# Mutating a nanobody against a Thermoprotei DNA polymerase sliding clamp

The surface this nanobody covered on the Thermoprotei DNA polymerase sliding clamp consisted mainly of a helix with exposed hydrophobic side chains and, beside it, strands bearing both basic and acidic residues. The structures and binding outcomes described here were all computed, not measured.

Target sequence, possibly a single domain of the clamp: MTVKCEAYLVEEALQSIKNALLKYLQASCKRVLAMVRLTGQRRVRIDFYGLYNYYEGTESFPRFIDAYSYAVQCTSLDTVSQVLGGVVSEGGESGYQLVLSIERFEDVCREVSIQSEEQS

Starting nanobody: QVQLQESGGGLVQPGGSLTLSCAASGYTSGIKIRGWFRQAPGKENEGVAAIYIRSGATTYADSVKGRFTISRDNAKDTVYLRMNSLKPEDTAIYYCASGVSYGGDPDLTFYWGQGTQVTVSS

In silico complex, binder last:
């Protein structure tokens, strides 16, 4: 079946997966960073299973993978990677991982902490 | 995915000792590193100790060097954190962590358990 690509659905898909990532980071960011810093890893890997728990489904995209697949189909893996702020790679238990440099990850963690404080 | 269960937390007086354990189950064959991090109220999460499963090489945070020792029992898929000379500053929830490699990836994905409370107070 051919996927119909519509701009408003692409925007919805990208925003919904980005929102899931932001919620994951709010909850998990500092824990991941603690271990990555201790072990000296220069990159951070986030398995998509970790994002699924923070995904709020939409009528068009009930599951994270539905939104992700639509966005990749209708744009590109590179575009979706840029929106998520990293590189999407195959791997992990879900089959997909987001990979970021530790410097980028630290920046995002700082931004998410500031946003959380302003909203409380 | 890998499942981790911590145990051994509790209340201890300053200067005392405590040993934490962490058993791994599920996907354990890809585990390359086991370790611990901790979360104290109002403080950043801090990596505490890690051990490379095959080599036995260890890494410690400066704040615990000389007081804490991480060790492993590979036959039981279990790691231990022996904590000596405990201080009130060591009060935290301690989380066991594992670094897992998929498909030979040199960078690891970290997973953690539910945590165990350690309270150092007189």
């Amino acid at each position: 079946m051919t996927v119909k690509c519509e701009a408003y659905l692409v925007e919805e898909a990208l925003q919904s997966i980005k929102n899931a990532l932001l919620k994951y980071l709010q909850a998990s960011c500092k824990r991941v960073l603690a271990m990555v810093r201790l072990t000296g890893q220069r990159r951070v890997r986030i398995d998509f299973y970790g994002l699924y728990n923070y995904y709020e489904g939409t009528e068009s995209f009930p599951r994270f993978i539905d939104a992700y697949s639509y966005a990749v189909q209708c744009t590109s893996l590179d575009t979706v990677s840029q929106v998520l702020g990293g590189v999407v790679s195959e791997g992990g238990e879900s089959g997909y991982q987001l990979v970021l440099s530790i410097e980028r990850f630290e920046d995002v963690c700082r931004e998410v902490s500031i946003q959380s404080e302003e909203q409380s | 995915q890998v499942q981790l269960q911590e145990s051994g937390g509790g209340l201890v007086q300053p200067g005392g000792s405590l040993t934490l354990s962490c058993a791994a189950s599920g996907y354990t064959s890809g585990i390359k590193i086991r370790g611990w991090f901790r979360q104290a109220p109002g403080k950043e999460n801090e990596g505490v100790a890690a051990i490379y499963i095959r080599s036995g090489a260890t890494t410690y945070a400066d704040s615990v060097k000389g007081r804490f020792t991480i060790s492993r029992d590979n036959a039981k898929d279990t790691v231990y954190l022996r904590m000596n000379s405990l201080k009130p500053e060591d009060t935290a929830i301690y989380y066991c962590a594992s670094g897992v490699s998929y498909g030979g990836d040199p960078d690891l994905t970290f997973y953690w358990g539910q945590g165990t409370q350690v309270t150092v107070s007189s």

Numbering is sequential along each chain and follows no antibody scheme. Each step was built on and compared with the template, meaning the best design up to that point.

## Step 1: F110Y

F110Y, in CDR3, was predicted to improve binding. The phenylalanine had rested against M35 and V36 of the target helix. Tyrosine kept both contacts and added hydrogen bonds to target T39 and Q41, so its hydroxyl probably suited the polar rim of this hydrophobic patch. The variant became the template.

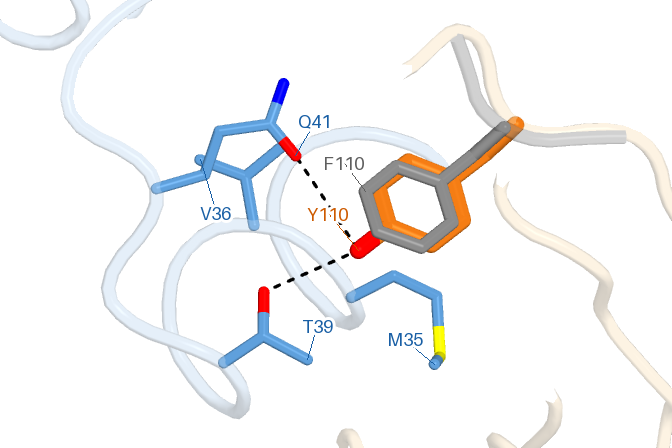
F110Y, with the old side chain in gray, the new one in orange, and target M35, V36, T39 and Q41 in blue. Dashes in these pictures mark polar contacts in a single prediction; the text follows the consensus of the predictions, so the two can differ.

## Step 2: G35D

The CDR1 mutation G35D was predicted to impair binding severely and was dropped. Binder G35 had only grazed target M35. The mutant could not be placed reliably on the target, leaving no new contacts to interpret. Plausibly, a larger, charged residue was hard to accommodate beside the hydrophobic methionine.

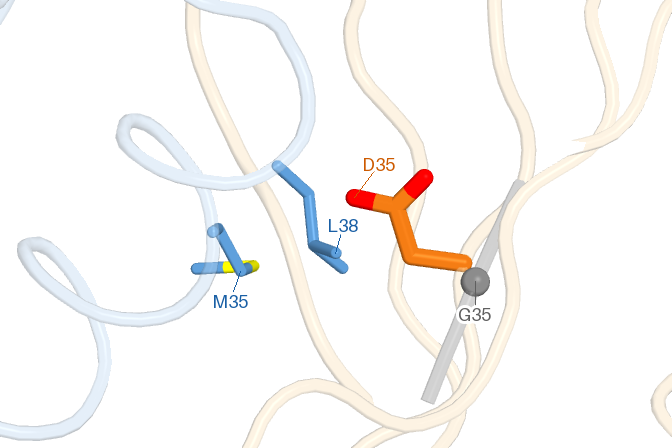
G35D beside target M35 and L38.

## Step 3: T109D/Y110V

Together, T109D/Y110V in CDR3 greatly impaired predicted binding, and the template stood. T109 had lightly touched target R45, D47 and Q97, whereas aspartate lay against R45 with its negative charge near D47. V110 kept target M35 but lost V36 and both of the tyrosine's hydrogen bonds. Charge repulsion and loss of the ring were both credible causes, and this step could not separate them.

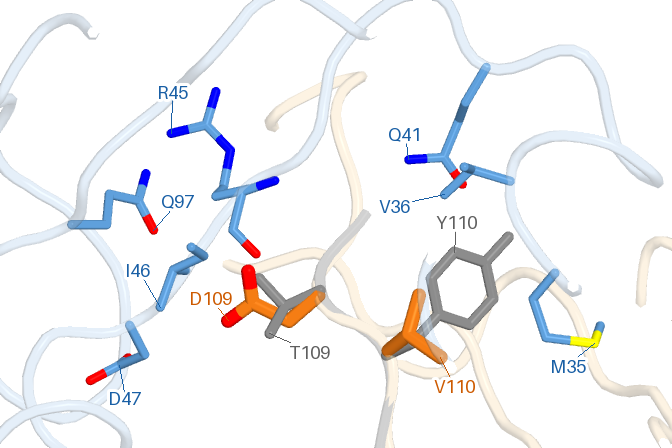
T109D/Y110V with target M35, V36, Q41, R45 and D47.

## Step 4: T109H

T109H left predicted binding essentially unchanged and was not adopted at this step. In place of threonine's glancing contacts, histidine settled against target R45 and D47 and hydrogen-bonded to Q97. The contacts did not explain why this closer fit brought no benefit.

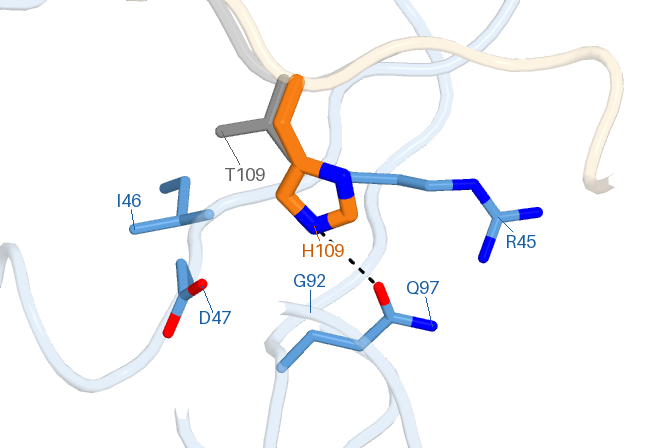
T109H among target R45, I46, D47, G92 and Q97.

## Step 5: D107A

Binding was predicted to improve with D107A in CDR3, which was carried forward. Aspartate had formed salt bridges with target R43 and R45, while alanine sat against R45 and V99. Binder Y102 also shifted from target G92 and E93 to R45 and S94, and binder D105 gained a hydrogen bond to target Q97. Exposed salt bridges often barely repay the cost of shedding water, which may be why a small nonpolar residue did better.

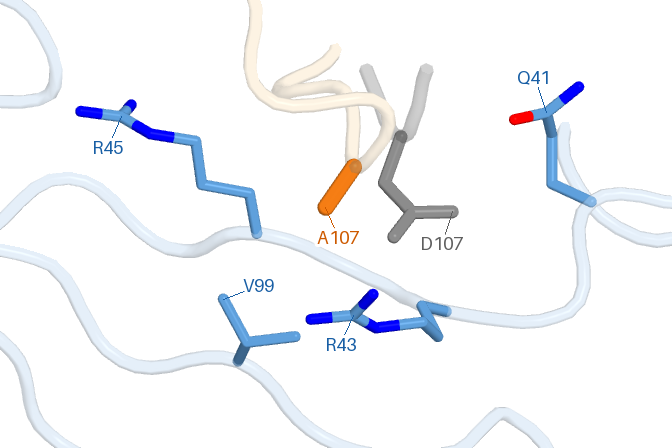
D107A near target Q41, R43, R45 and V99.

## Step 6: A50Q/T59I

The CDR2 pair A50Q/T59I was predicted to impair binding sharply and was discarded. A50 had just reached target M35, L38 and T39. Glutamine pressed against them and hydrogen-bonded to T39 and the M35 backbone, while I59 added target T39 to threonine's L38 contact. However, binder I33 and Y52 both lost their hold on T39. The new side chains may have crowded out their neighbours, though neither could be blamed individually.

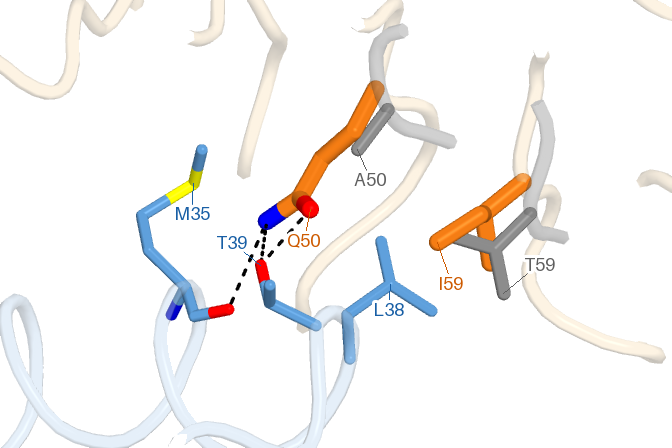
A50Q/T59I with target M35, L38 and T39.

## Step 7: S101G/T109H

S101G/T109H, both in CDR3, improved predicted binding and entered the template. Neither serine nor glycine at 101 touched the target consistently. T109 had by now been hydrogen-bonding to target R45. Histidine lay against target Y24, R45, I46 and D47 and bonded to the backbone of R45 and D47, while binder V100 gained a backbone hydrogen bond to R45.

Since T109H alone had been neutral, glycine may have let the loop seat the histidine better. The intervening D107A could also have mattered, so the gain belonged to the pair in this setting.

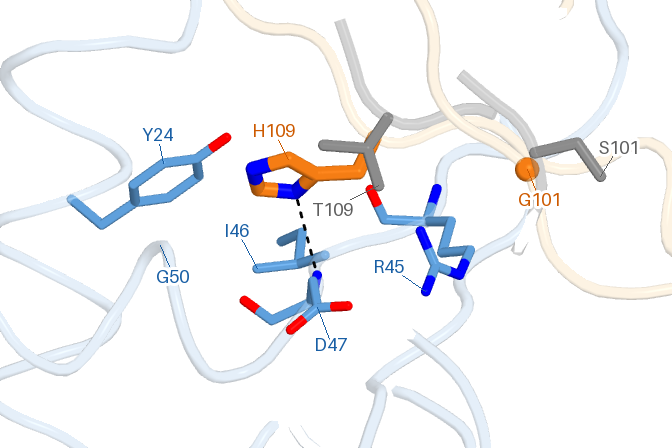
S101G/T109H with target Y24, R45, I46, D47 and G50.

## Step 8: I33V/Y102R

Combining I33V in CDR1 with Y102R in CDR3 made little difference to predicted binding, and neither was kept. The shorter valine nearly lost isoleucine's contact with target T39. Y102 had covered target G91 and G92, whereas arginine touched G91 and hydrogen-bonded to the E90 backbone. Binder H109 also lost part of its grip. These changes may have been minor or may have cancelled out.

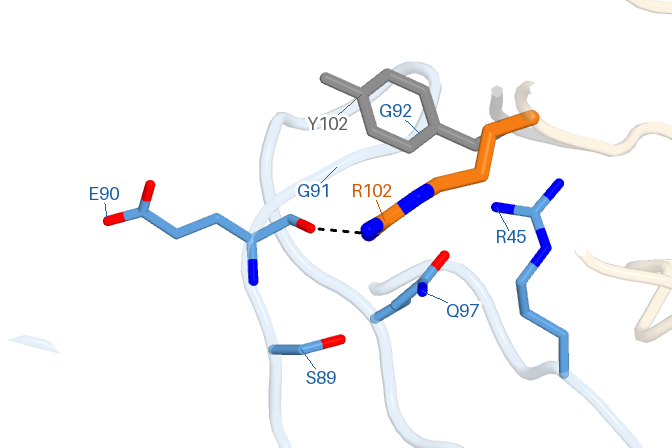
Y102R near target E90, G91 and G92.

## Step 9: V100D/Y102Q

Predicted binding held about level with V100D/Y102Q in CDR3, so the template stayed. D100 retained the hydrogen bond to target R45, which came from the binder's backbone, but brought its charge close to target E93. Q102 touched target G91 and bonded to the G92 backbone. Any repulsion was apparently mild or offset by other changes.

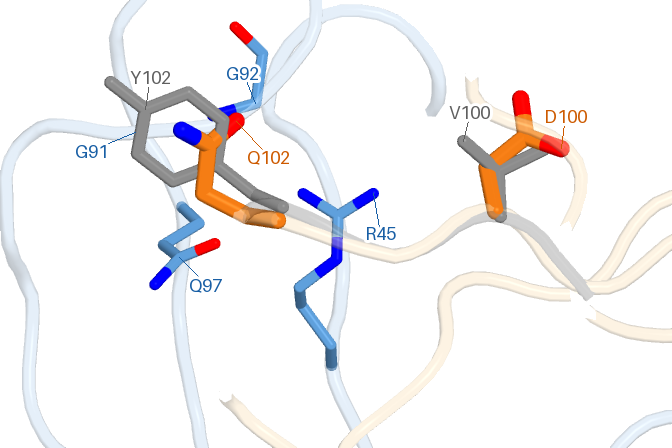
V100D/Y102Q with target R45, G91, G92 and Q97.

## Step 10: Y102F

Y102F was predicted neither to improve nor to impair binding appreciably and was set aside. Phenylalanine lay over target G91 and G92 just as tyrosine had, suggesting that the hydroxyl contributed little here.

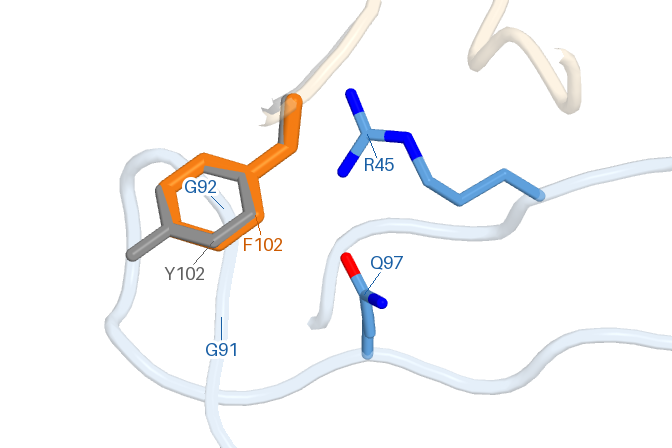
Y102F beside target R45, G91, G92 and Q97.

## Step 11: I33N/Y110L

I33N/Y110L, spanning CDR1 and CDR3, was predicted to impair binding heavily and was rejected. Asparagine lost isoleucine's contact with target T39. Leucine gave up the tyrosine's contacts with target M35 and Q41 and touched D47 instead. Binder Y95 also lost its hydrogen bond to target R31, and binder A97 came away from M35, suggesting a looser hold along the helix. As in step 3, a large loss accompanied removal of the ring at 110, but a second mutation again clouded the cause.

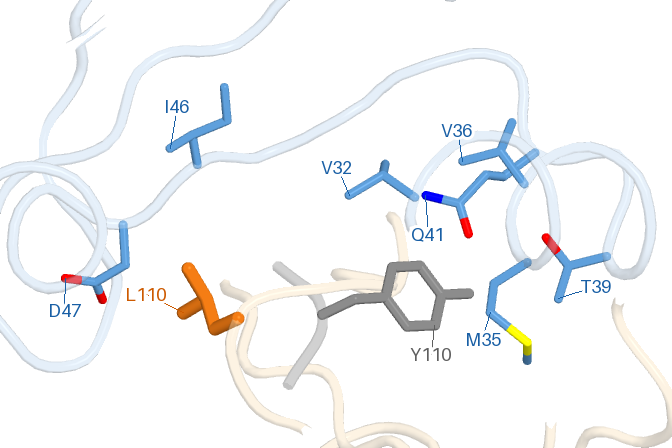
Y110L with target M35, V36, T39, Q41 and D47.

## Step 12: L108M

The CDR3 mutation L108M had no clear effect on predicted binding and was not retained. Methionine lost leucine's contact with target Q41 but preserved the backbone-to-backbone hydrogen bond with R45. The main chain probably mattered more than the choice between these side chains.

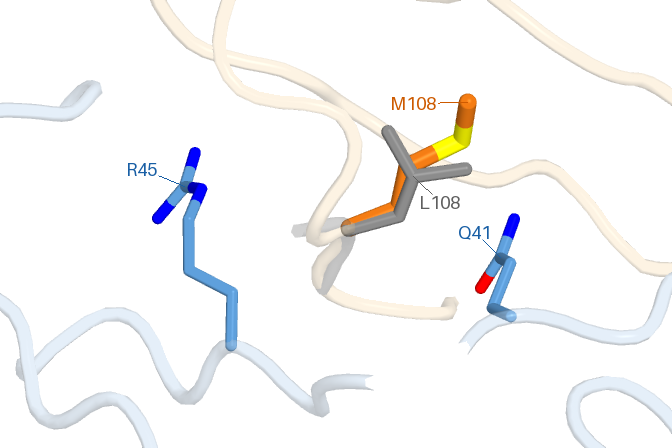
L108M next to target Q41 and R45.

## Step 13: A50V

With A50V in CDR2, predicted binding stayed much the same, and the template kept alanine. Valine made fuller contact with target L38 and T39, but binder I33 lost T39, as it had in step 6. Extra bulk here seemed to trade one contact for another.

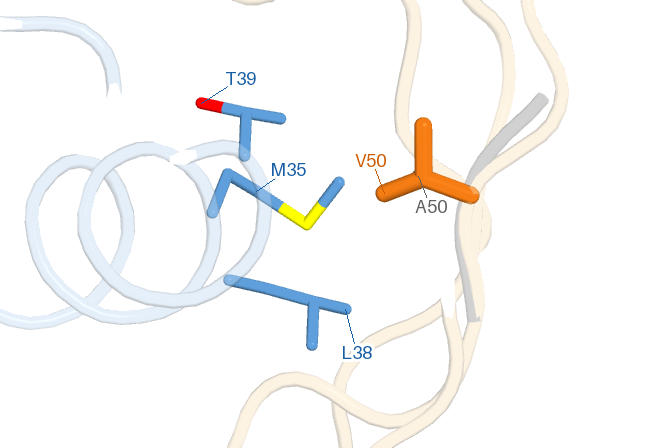
A50V beside target M35, L38 and T39.

## Step 14: Y52W

Y52W, also in CDR2, was predicted to leave binding about where it was and was not taken up. Tyrosine had hydrogen-bonded to the backbone of target T39, whereas tryptophan leaned against that residue. The two interactions were apparently of similar worth.

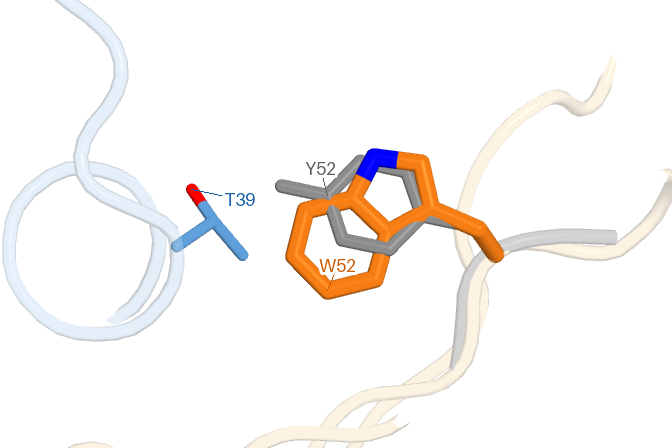
Y52W next to target T39.

## Step 15: Y110F

The reversion Y110F scarcely altered predicted binding, so tyrosine remained. Phenylalanine kept target M35 and exchanged Q41, including its hydrogen bond, for V36. The advantage of the hydroxyl in step 1 therefore seemed to depend on the surrounding loop, which had since changed. Consistent with that, Y110 in this template no longer bonded to target T39.

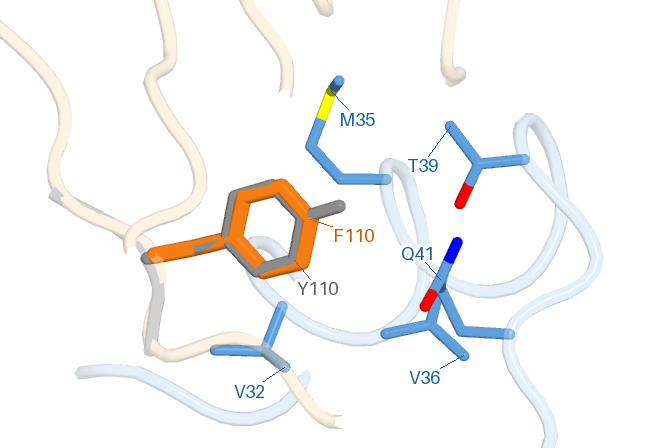
Y110F among target V32, M35, V36, T39 and Q41.

## The resulting design and what this target wants

The best design was the template from step 7, carrying S101G/D107A/T109H/F110Y. It was predicted to bind far better than the start, with a confidently modelled interface.

Final sequence: QVQLQESGGGLVQPGGSLTLSCAASGYTSGIKIRGWFRQAPGKENEGVAAIYIRSGATTYADSVKGRFTISRDNAKDTVYLRMNSLKPEDTAIYYCASGVGYGGDPALHYYWGQGTQVTVSS

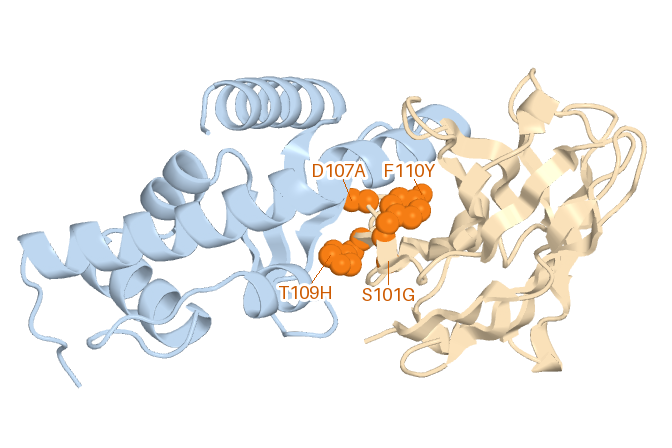
The whole final complex, with the target in pale blue, the binder in pale orange and the side chains changed by S101G/D107A/T109H/F110Y as orange spheres.

Along the target helix, the predictions favored a largely aromatic, hydrophobic cover. Binder F37, Y95, A97 and W112 between them covered target S28, R31, V32 and M35, although none was varied. Binder position 110 did best with a ring against M35, with tyrosine matching or beating phenylalanine. Binder I33, Y52 and T59 gathered around target L38 and T39, where valine at 50 or tryptophan at 52 was tolerated without gain.

Along the strands, the predictions favored backbone hydrogen bonds from binder positions 100 and 108 to target R45, a small uncharged residue at 107, and histidine at 109 together with glycine at 101. Binder position 102 was permissive, accepting aromatic, polar and basic side chains.

The predictions argued against aspartate at binder position 35. Less certainly, because the mutations came in pairs, they also argued against an acid at 109 near target D47, an aliphatic residue at 110, asparagine at 33, and glutamine at 50 with isoleucine at 59. Added contacts were a poor guide by themselves, particularly when neighbouring residues lost theirs.